# Mutating a helical minibinder against ribosomal protein uL22

The target is uL22, a protein of the large ribosomal subunit, from an Acidobacteriota bacterium.

Target sequence: MSGRATARYVRTSPQKARLVLDLIRGLDVDRAMATLRYTSKGVAKDVEKVLRSAVANAQQQEGAGEPDRLFVRECHADGGPSLKRIRPQPMGRAFRIQKRTAHLTIMVEERPVKPTAAVTAPTEKDTES

Starting binder, 81 residues: GEEEEEERVLAEILRRLFPIFYRLYFEALAESPEAAREVLEDFLDILREDFGDHREVMREEMREFLRRNPEFREYFEEFLQ

The predicted pose of the binder on its target:
Amino acid sequence: MSGRATARYVRTSPQKARLVLDLIRGLDVDRAMATLRYTSKGVAKDVEKVLRSAVANAQQQEGAGEPDRLFVRECHADGGPSLKRIRPQPMGRAFRIQKRTAHLTIMVEERPVKPTAAVTAPTEKDTES
Amino acid sequence: GEEEEEERVLAEILRRLFPIFYRLYFEALAESPEAAREVLEDFLDILREDFGDHREVMREEMREFLRRNPEFREYFEEFLQ
């Protein structure tokens, strides 16, 4: 079971979106949703919407299981067109607010059966040391 | 209780977030110093907005990152005070 969704022309910078997307890459959908609630401002809402759409698309496949077996297999942000600049780009506080856009893509899929914990993929396997 | 569990979750998120910032910063730097600056500013915004209510948890994880990457200390001074 897999599902994919893309949101285009999201009002966020690609870099900020990538920080959040990379944070959830590899997580179970439930954990990814919880993570996004802790980073609840700005792009996290847009990312959550795309994630929900990807899960819904996966659930429409034949033989779809429960979403709690889904994980974020892949996600990325592509740069979209910049919105028209309201002012020149001088060094100043106002020009820091570039109106960039991004296209956010998330793909979820069902985990294969694994003996290894898929939870946040333990960063290290050195507990025996 | 609930606040202790929340702080553990936030610490776990931050432990993943700092290495992600590091990687994205240097990927952007390979493109241009301006791109790297944008990654930095976006990361600082996330720290201010999403972790500002949990400064002690944030400082602990930030301190560990800065031990390995002291060149970033000046950018994070607003959080270390």

The site is largely helical. Target Leu19, Leu23 and Tyr38 offer nonpolar surface among the charges of Lys16, Arg18 and Asp22, beside a loop running from Thr39 to Gly42. The binder meets it mainly with its first two helices.

All structures and binding effects described here are computed, not measured. Each mutant is compared with its parent, the best design at that point.

## L17V/I46V

The model says L17V/I46V greatly weakens the interface. Binder Val17 still meets target Leu23, and binder Val46 touches target Lys16 and Leu19. New hydrogen bonds appear elsewhere, but packing on target Tyr38 and Arg18 thins and a salt bridge to Arg31 disappears. The shorter side chains may fill the nonpolar center less well. The parent is kept.

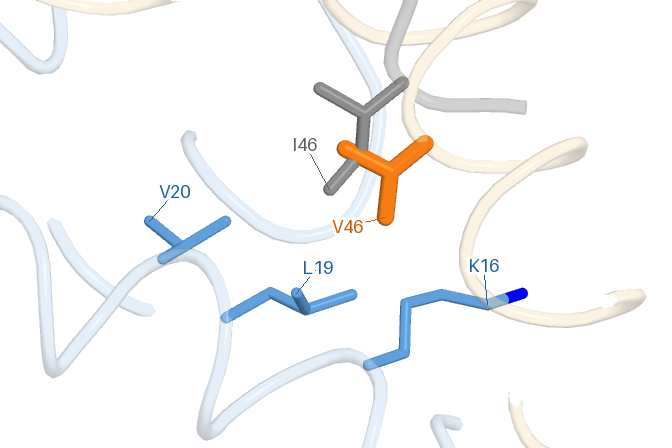
I46V beside target Lys16, Leu19 and Val20, with the old side chain gray, the new one orange and target residues blue. Here and below, any dashes link polar atoms that lie close in one sampled model; some don't hold up in repeat predictions, and the text doesn't count them.

## L10V/L24R/A30G

With L10V/L24R/A30G, predicted affinity increases. On helix 1, binder Arg24 preserves leucine's packing against target Arg18 and Leu19 and adds a salt bridge to Asp22, despite nearing target Arg25. Binder Val10 stays on target Tyr38, and position 30 makes no lasting contact. Arginine's long stem and charged tip plausibly explain the gain, though its effect is not isolated. This mutant becomes the parent.

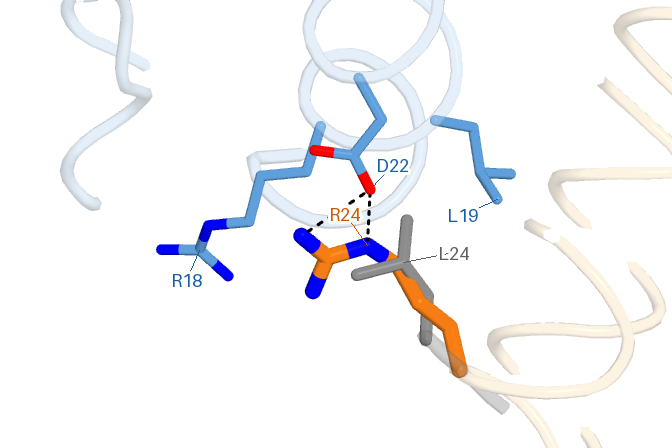
L24R beside target Arg18, Leu19 and Asp22.

## E49Q/D50L

E49Q/D50L yields a binder expected to grip about as firmly as the parent. At the end of helix 2, Gln49 rests against target Lys41, while Leu50 exchanges aspartate's hydrogen bonds to the target loop for packing on Tyr38. Binder Phe51 leaves target Thr39. Gains and losses may cancel, and the parent stays.

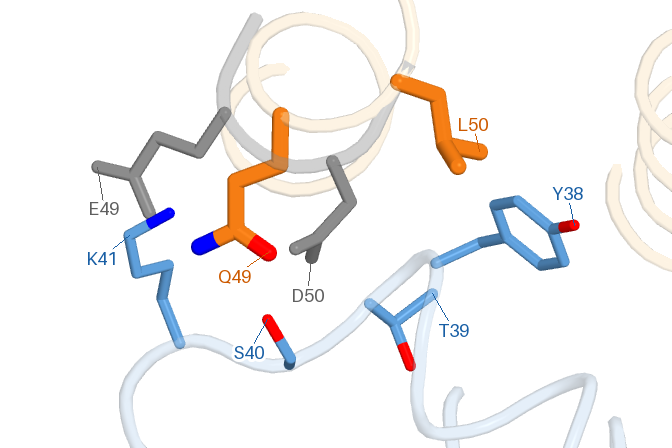
E49Q/D50L near target Tyr38 through Lys41, with the old binder superimposed on the new pose.

## E38K/E49Y

When E38K/E49Y is applied, modelled binding weakens. Binder Lys38, on helix 2, loses glutamate's salt bridge to target Arg100, and binder Tyr49 only grazes target Lys41. A positive charge may be unwelcome in this basic neighborhood. Neither mutation is retained.

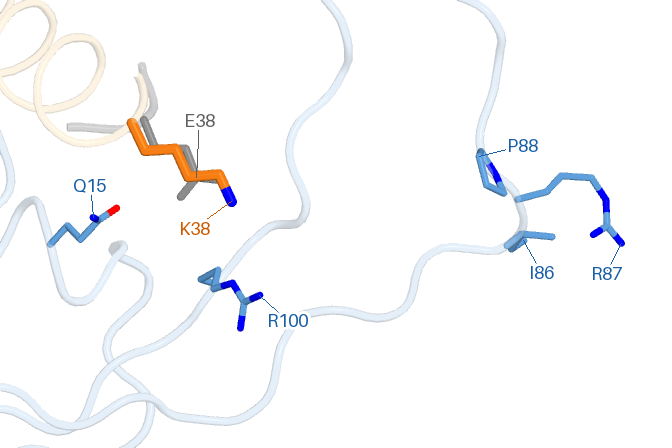
E38K with target Gln15, Arg87 and Arg100.

## E49L/D50V

The model says E49L/D50V leaves binding about unchanged. Binder Leu49 skims target Lys41, and Val50 keeps contact with target Thr39 without aspartate's hydrogen bonds. Those bonds again seem dispensable in this background. The parent is kept.

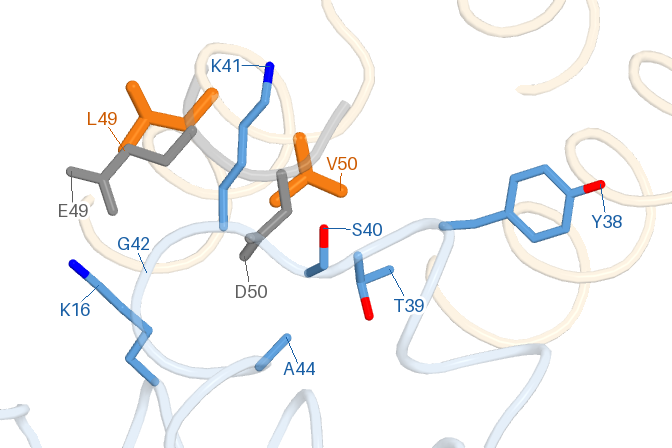
E49L/D50V beside the target's Thr39 to Gly42 loop.

## R23I/R24K/F51D

With R23I/R24K/F51D, predicted affinity falls sharply. In the parent, binder Arg23 and Arg24 both pair with target Asp22, and Phe51 lies against target Thr39. The mutant cannot be placed reliably, so its contacts are unknown. Removing a partner for Asp22 and charging a packing position could both hurt. It is discarded.

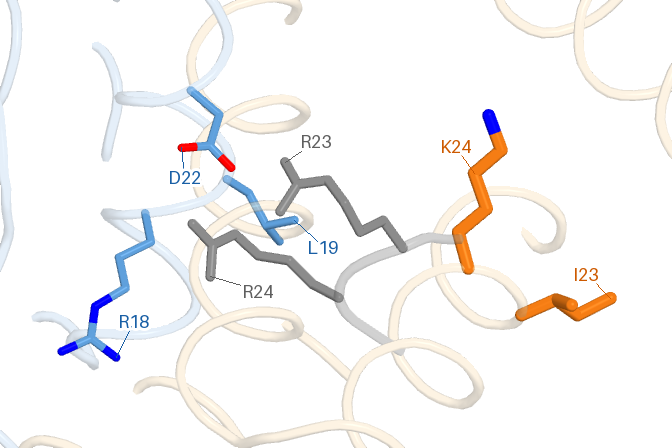
R23I/R24K overlaid on the parent's pose, near target Arg18, Leu19 and Asp22.

## I20T/R24Y/F51L

I20T/R24Y/F51L yields a binder predicted to hold far less firmly. The smaller, polar Thr20 loses target Leu23, and Tyr24 offers target Asp22 a hydrogen bond instead of a salt bridge. Binder Leu51 still meets target Thr39. Extra packing by binder Ile13 and Leu17 apparently fails to compensate, and the parent stays.

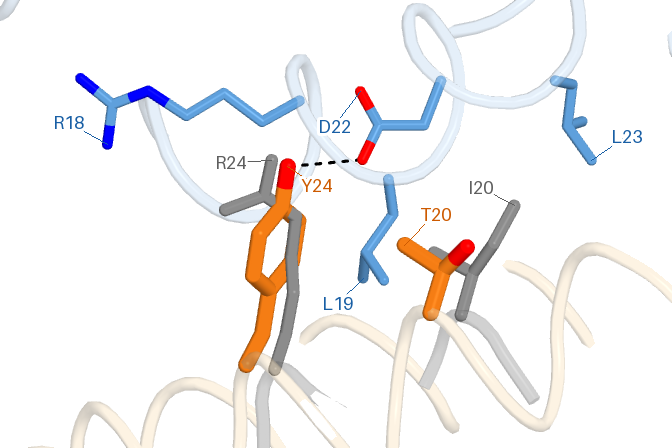
I20T/R24Y with target Arg18, Leu19, Asp22 and Leu23.

## R24K/A35G/V39F

Once R24K/A35G/V39F is introduced, binding is expected to weaken. Binder Lys24 keeps the salt bridge to target Asp22 but loses the packing on Arg18 and Leu19, and binder Ile20 leaves target Leu23. On helix 2, Phe39 reaches target Gln15 and Leu19, while Gly35 remains marginal. Charge alone may be insufficient at position 24, although glycine could also loosen helix 2. The mutant is dropped.

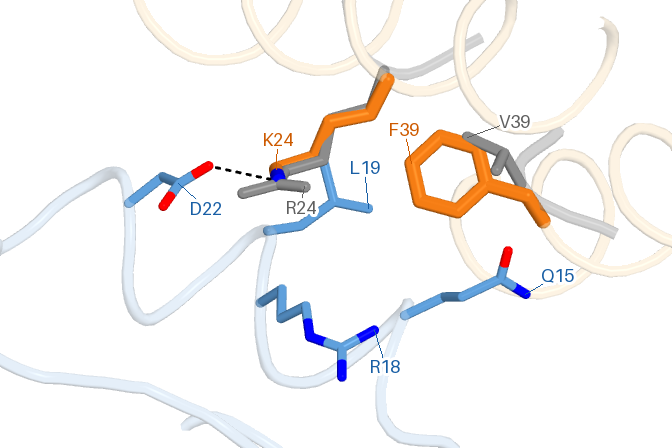
R24K/V39F with target Gln15, Arg18, Leu19 and Asp22.

## V9A/P19L

The model says V9A/P19L strengthens the interface. Binder Ala9 touches target Tyr38 as valine does, and binder position 19 has no stable contact either way. Binder Asp50 even loses a hydrogen bond to target Lys41, so contacts do not explain the gain. Both mutations favor helix formation and may steady helix 1. Both are carried forward.

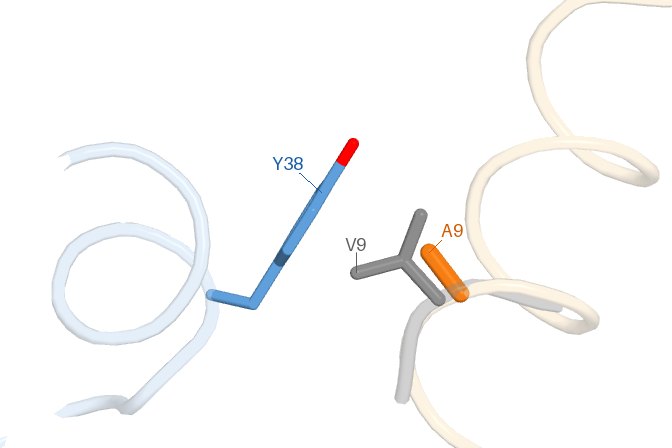
V9A beside target Tyr38.

## A9V/F21L

With A9V/F21L, computed affinity decreases. Binder Val9 still meets target Tyr38, Leu21 loses phenylalanine's faint contact with target Leu19, and binder Asp42 loses a salt bridge to target Arg100. This fits a preference for alanine at position 9, though Phe21 might also support the fold. The parent is kept.

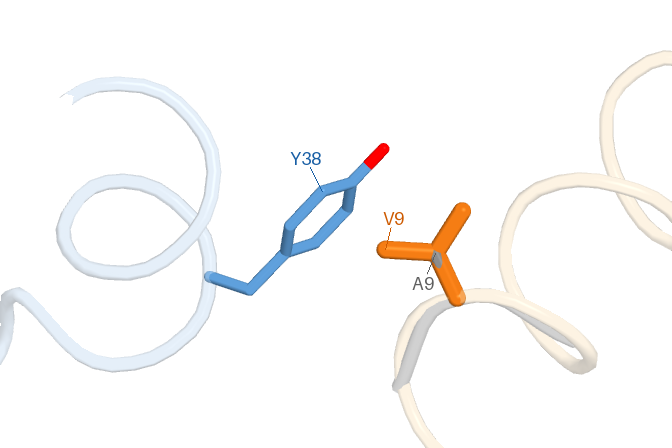
A9V beside target Tyr38.

## R23N/R24D/D45K

R23N/R24D/D45K yields a binder expected to grip far less firmly, with no dependable bound arrangement. It removes both arginines that pair with target Asp22 and the aspartate that pairs with target Lys16. In the parent's pose, like charges would meet at both places and probably repel. The mutant is discarded.

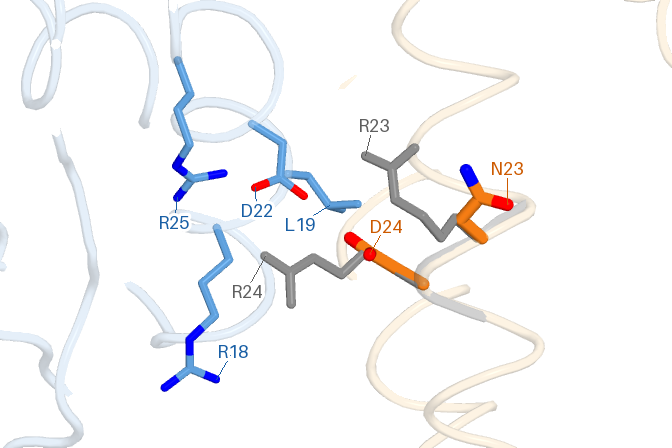
R23N/R24D overlaid on the parent's pose, near target Arg18, Leu19, Asp22 and Arg25.

## E6R/E49D

When E6R/E49D is applied, modelled binding strengthens. Binder Arg6 continues to lie against target Tyr38, and Asp49 preserves a hydrogen bond between its backbone and that of target Lys41. Binder Ile46 now packs against target Val43, whose backbone bonds to binder Asp50, although binder Asp42 releases target Arg100. The shorter residue 49 may help seat helix 2, but Arg6 could also contribute. This mutant becomes the parent.

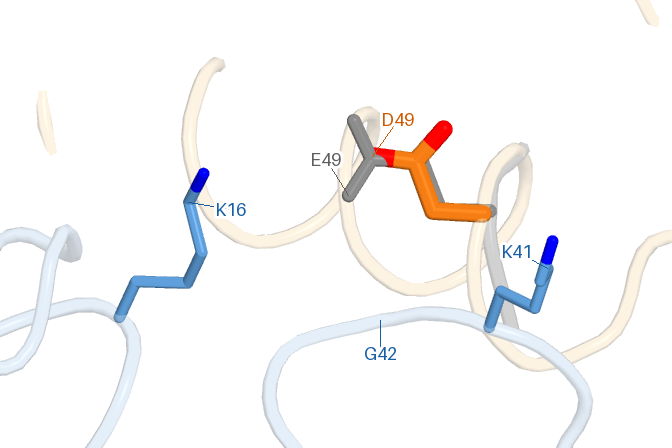
E49D with target Lys16, Lys41 and Gly42.

## R16I/D53L

The model says R16I/D53L greatly weakens the interface. Binder Ile16 still touches target Leu23 but cannot make arginine's hydrogen bond to its backbone. In the binder's loop, Leu53 gives up the bond to target Ser40, and the backbone link to target Lys41 also goes. Losing these polar anchors is the likely cost. The parent stays.

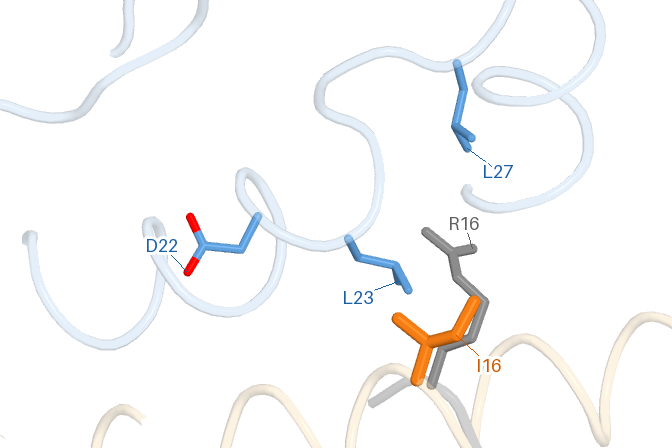
R16I with target Asp22, Leu23 and Leu27.

## E3R/D49E/H54Y

With E3R/D49E/H54Y, predicted affinity decreases. Binder Glu49 loses the backbone bond to target Lys41, and Asp50 loses one to target Ala44. Binder Tyr54 preserves histidine's bond to the target Tyr38 backbone, while Arg3 has no lasting contact. Regained salt bridges to target Arg100 seem not to offset the poorer fit at the loop. The parent is kept.

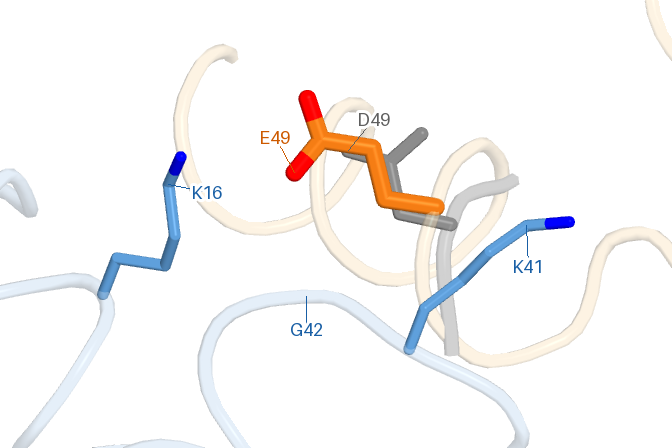
D49E with target Lys16, Lys41 and Gly42.

## A9L/V39A/D53S

A9L/V39A/D53S yields a binder predicted to hold much less firmly. Binder Leu9 reaches target Arg31 as well as Tyr38, but Ala39 lets go of target Gln15, and Ser53 of target Ser40. Either loss, or the added bulk at position 9, could be responsible. The mutant is dropped.

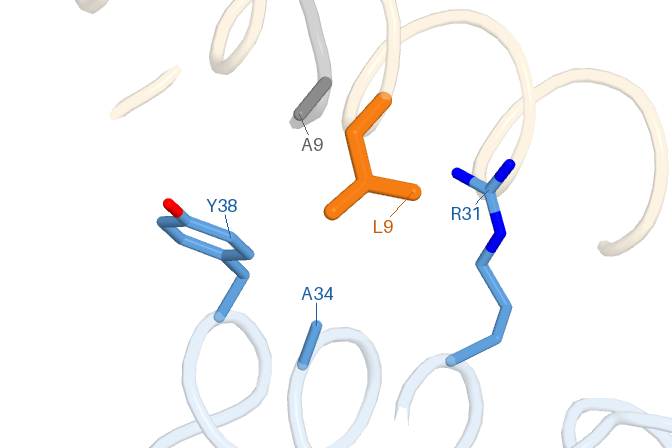
A9L with target Arg31, Ala34 and Tyr38.

## E31R/G52P

Once E31R/G52P is introduced, binding is expected to stay about the same. Binder Arg31 brushes target Gln15. Pro52, in the binder's loop, settles against target Ser40, perhaps offsetting the hydrogen bonds lost by binder Asp49 and Asp53. The parent stays.

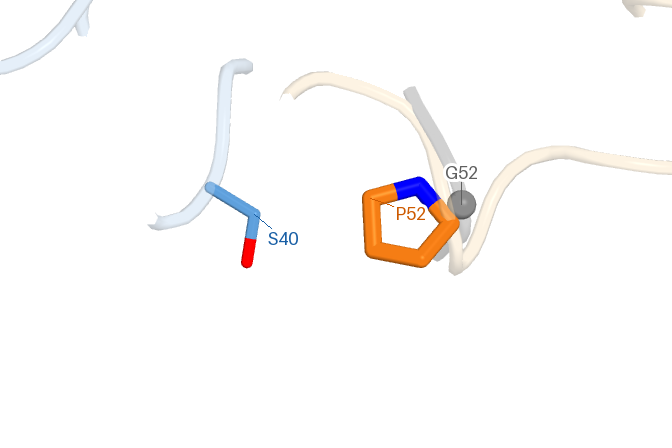
G52P beside target Ser40.

## E31R/E77R

The model says E31R/E77R leaves binding essentially intact. Neither binder position, on helices 1 and 4 respectively, steadily touches the target before or after, which probably explains why the charge reversals are tolerated. Neither is retained.

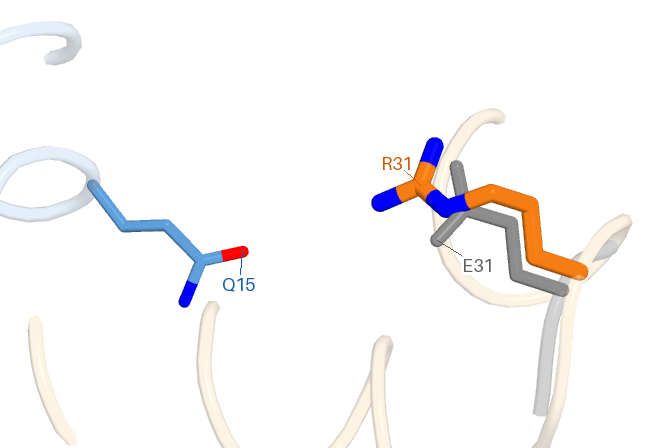
E31R near target Gln15.

## The resulting design

The best design is the E6R/E49D mutant, which carries E6R/V9A/L10V/P19L/L24R/A30G/E49D in all. It is predicted to bind far better than the starting binder, through a confidently modelled interface.

Final sequence: GEEEERERAVAEILRRLFLIFYRRYFEALGESPEAAREVLEDFLDILRDDFGDHREVMREEMREFLRRNPEFREYFEEFLQ

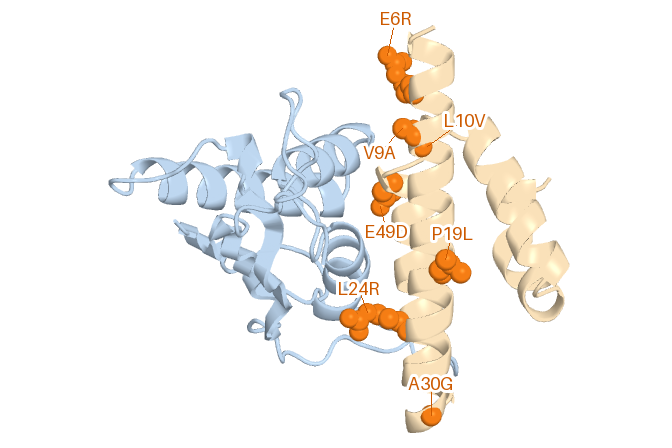
The final complex, with the target pale blue, the binder pale orange and side chains that differ from the start as orange spheres.

## What this site asks of a binder

Because mutations come in groups, preferences at single positions are inferences. The predictions favor a nonpolar center, with binder Ile13, Leu17, Ile20 and Ile46 covering target Leu19 and Leu23. Binder Arg6, Ala9 and Val10 lie against target Tyr38, and helix-forming alanine and leucine appear to suit binder positions 9 and 19.

Around that center, they favor complementary charges: binder Arg23 and Arg24 for target Asp22, and binder Asp45 for target Lys16. They also favor hydrogen bonds from binder Arg16 to the target Leu23 backbone, and from binder Asp49 and Asp53 to the target loop, though new packing can apparently substitute at the loop. Binder positions 31 and 77 tolerate change, as does 50 in an earlier parent.

The changes to avoid are those that accompany predicted losses: shrinking the central nonpolar residues, reversing paired charges, replacing the binder's arginines at 16, 23 or 24, and enlarging its Ala9.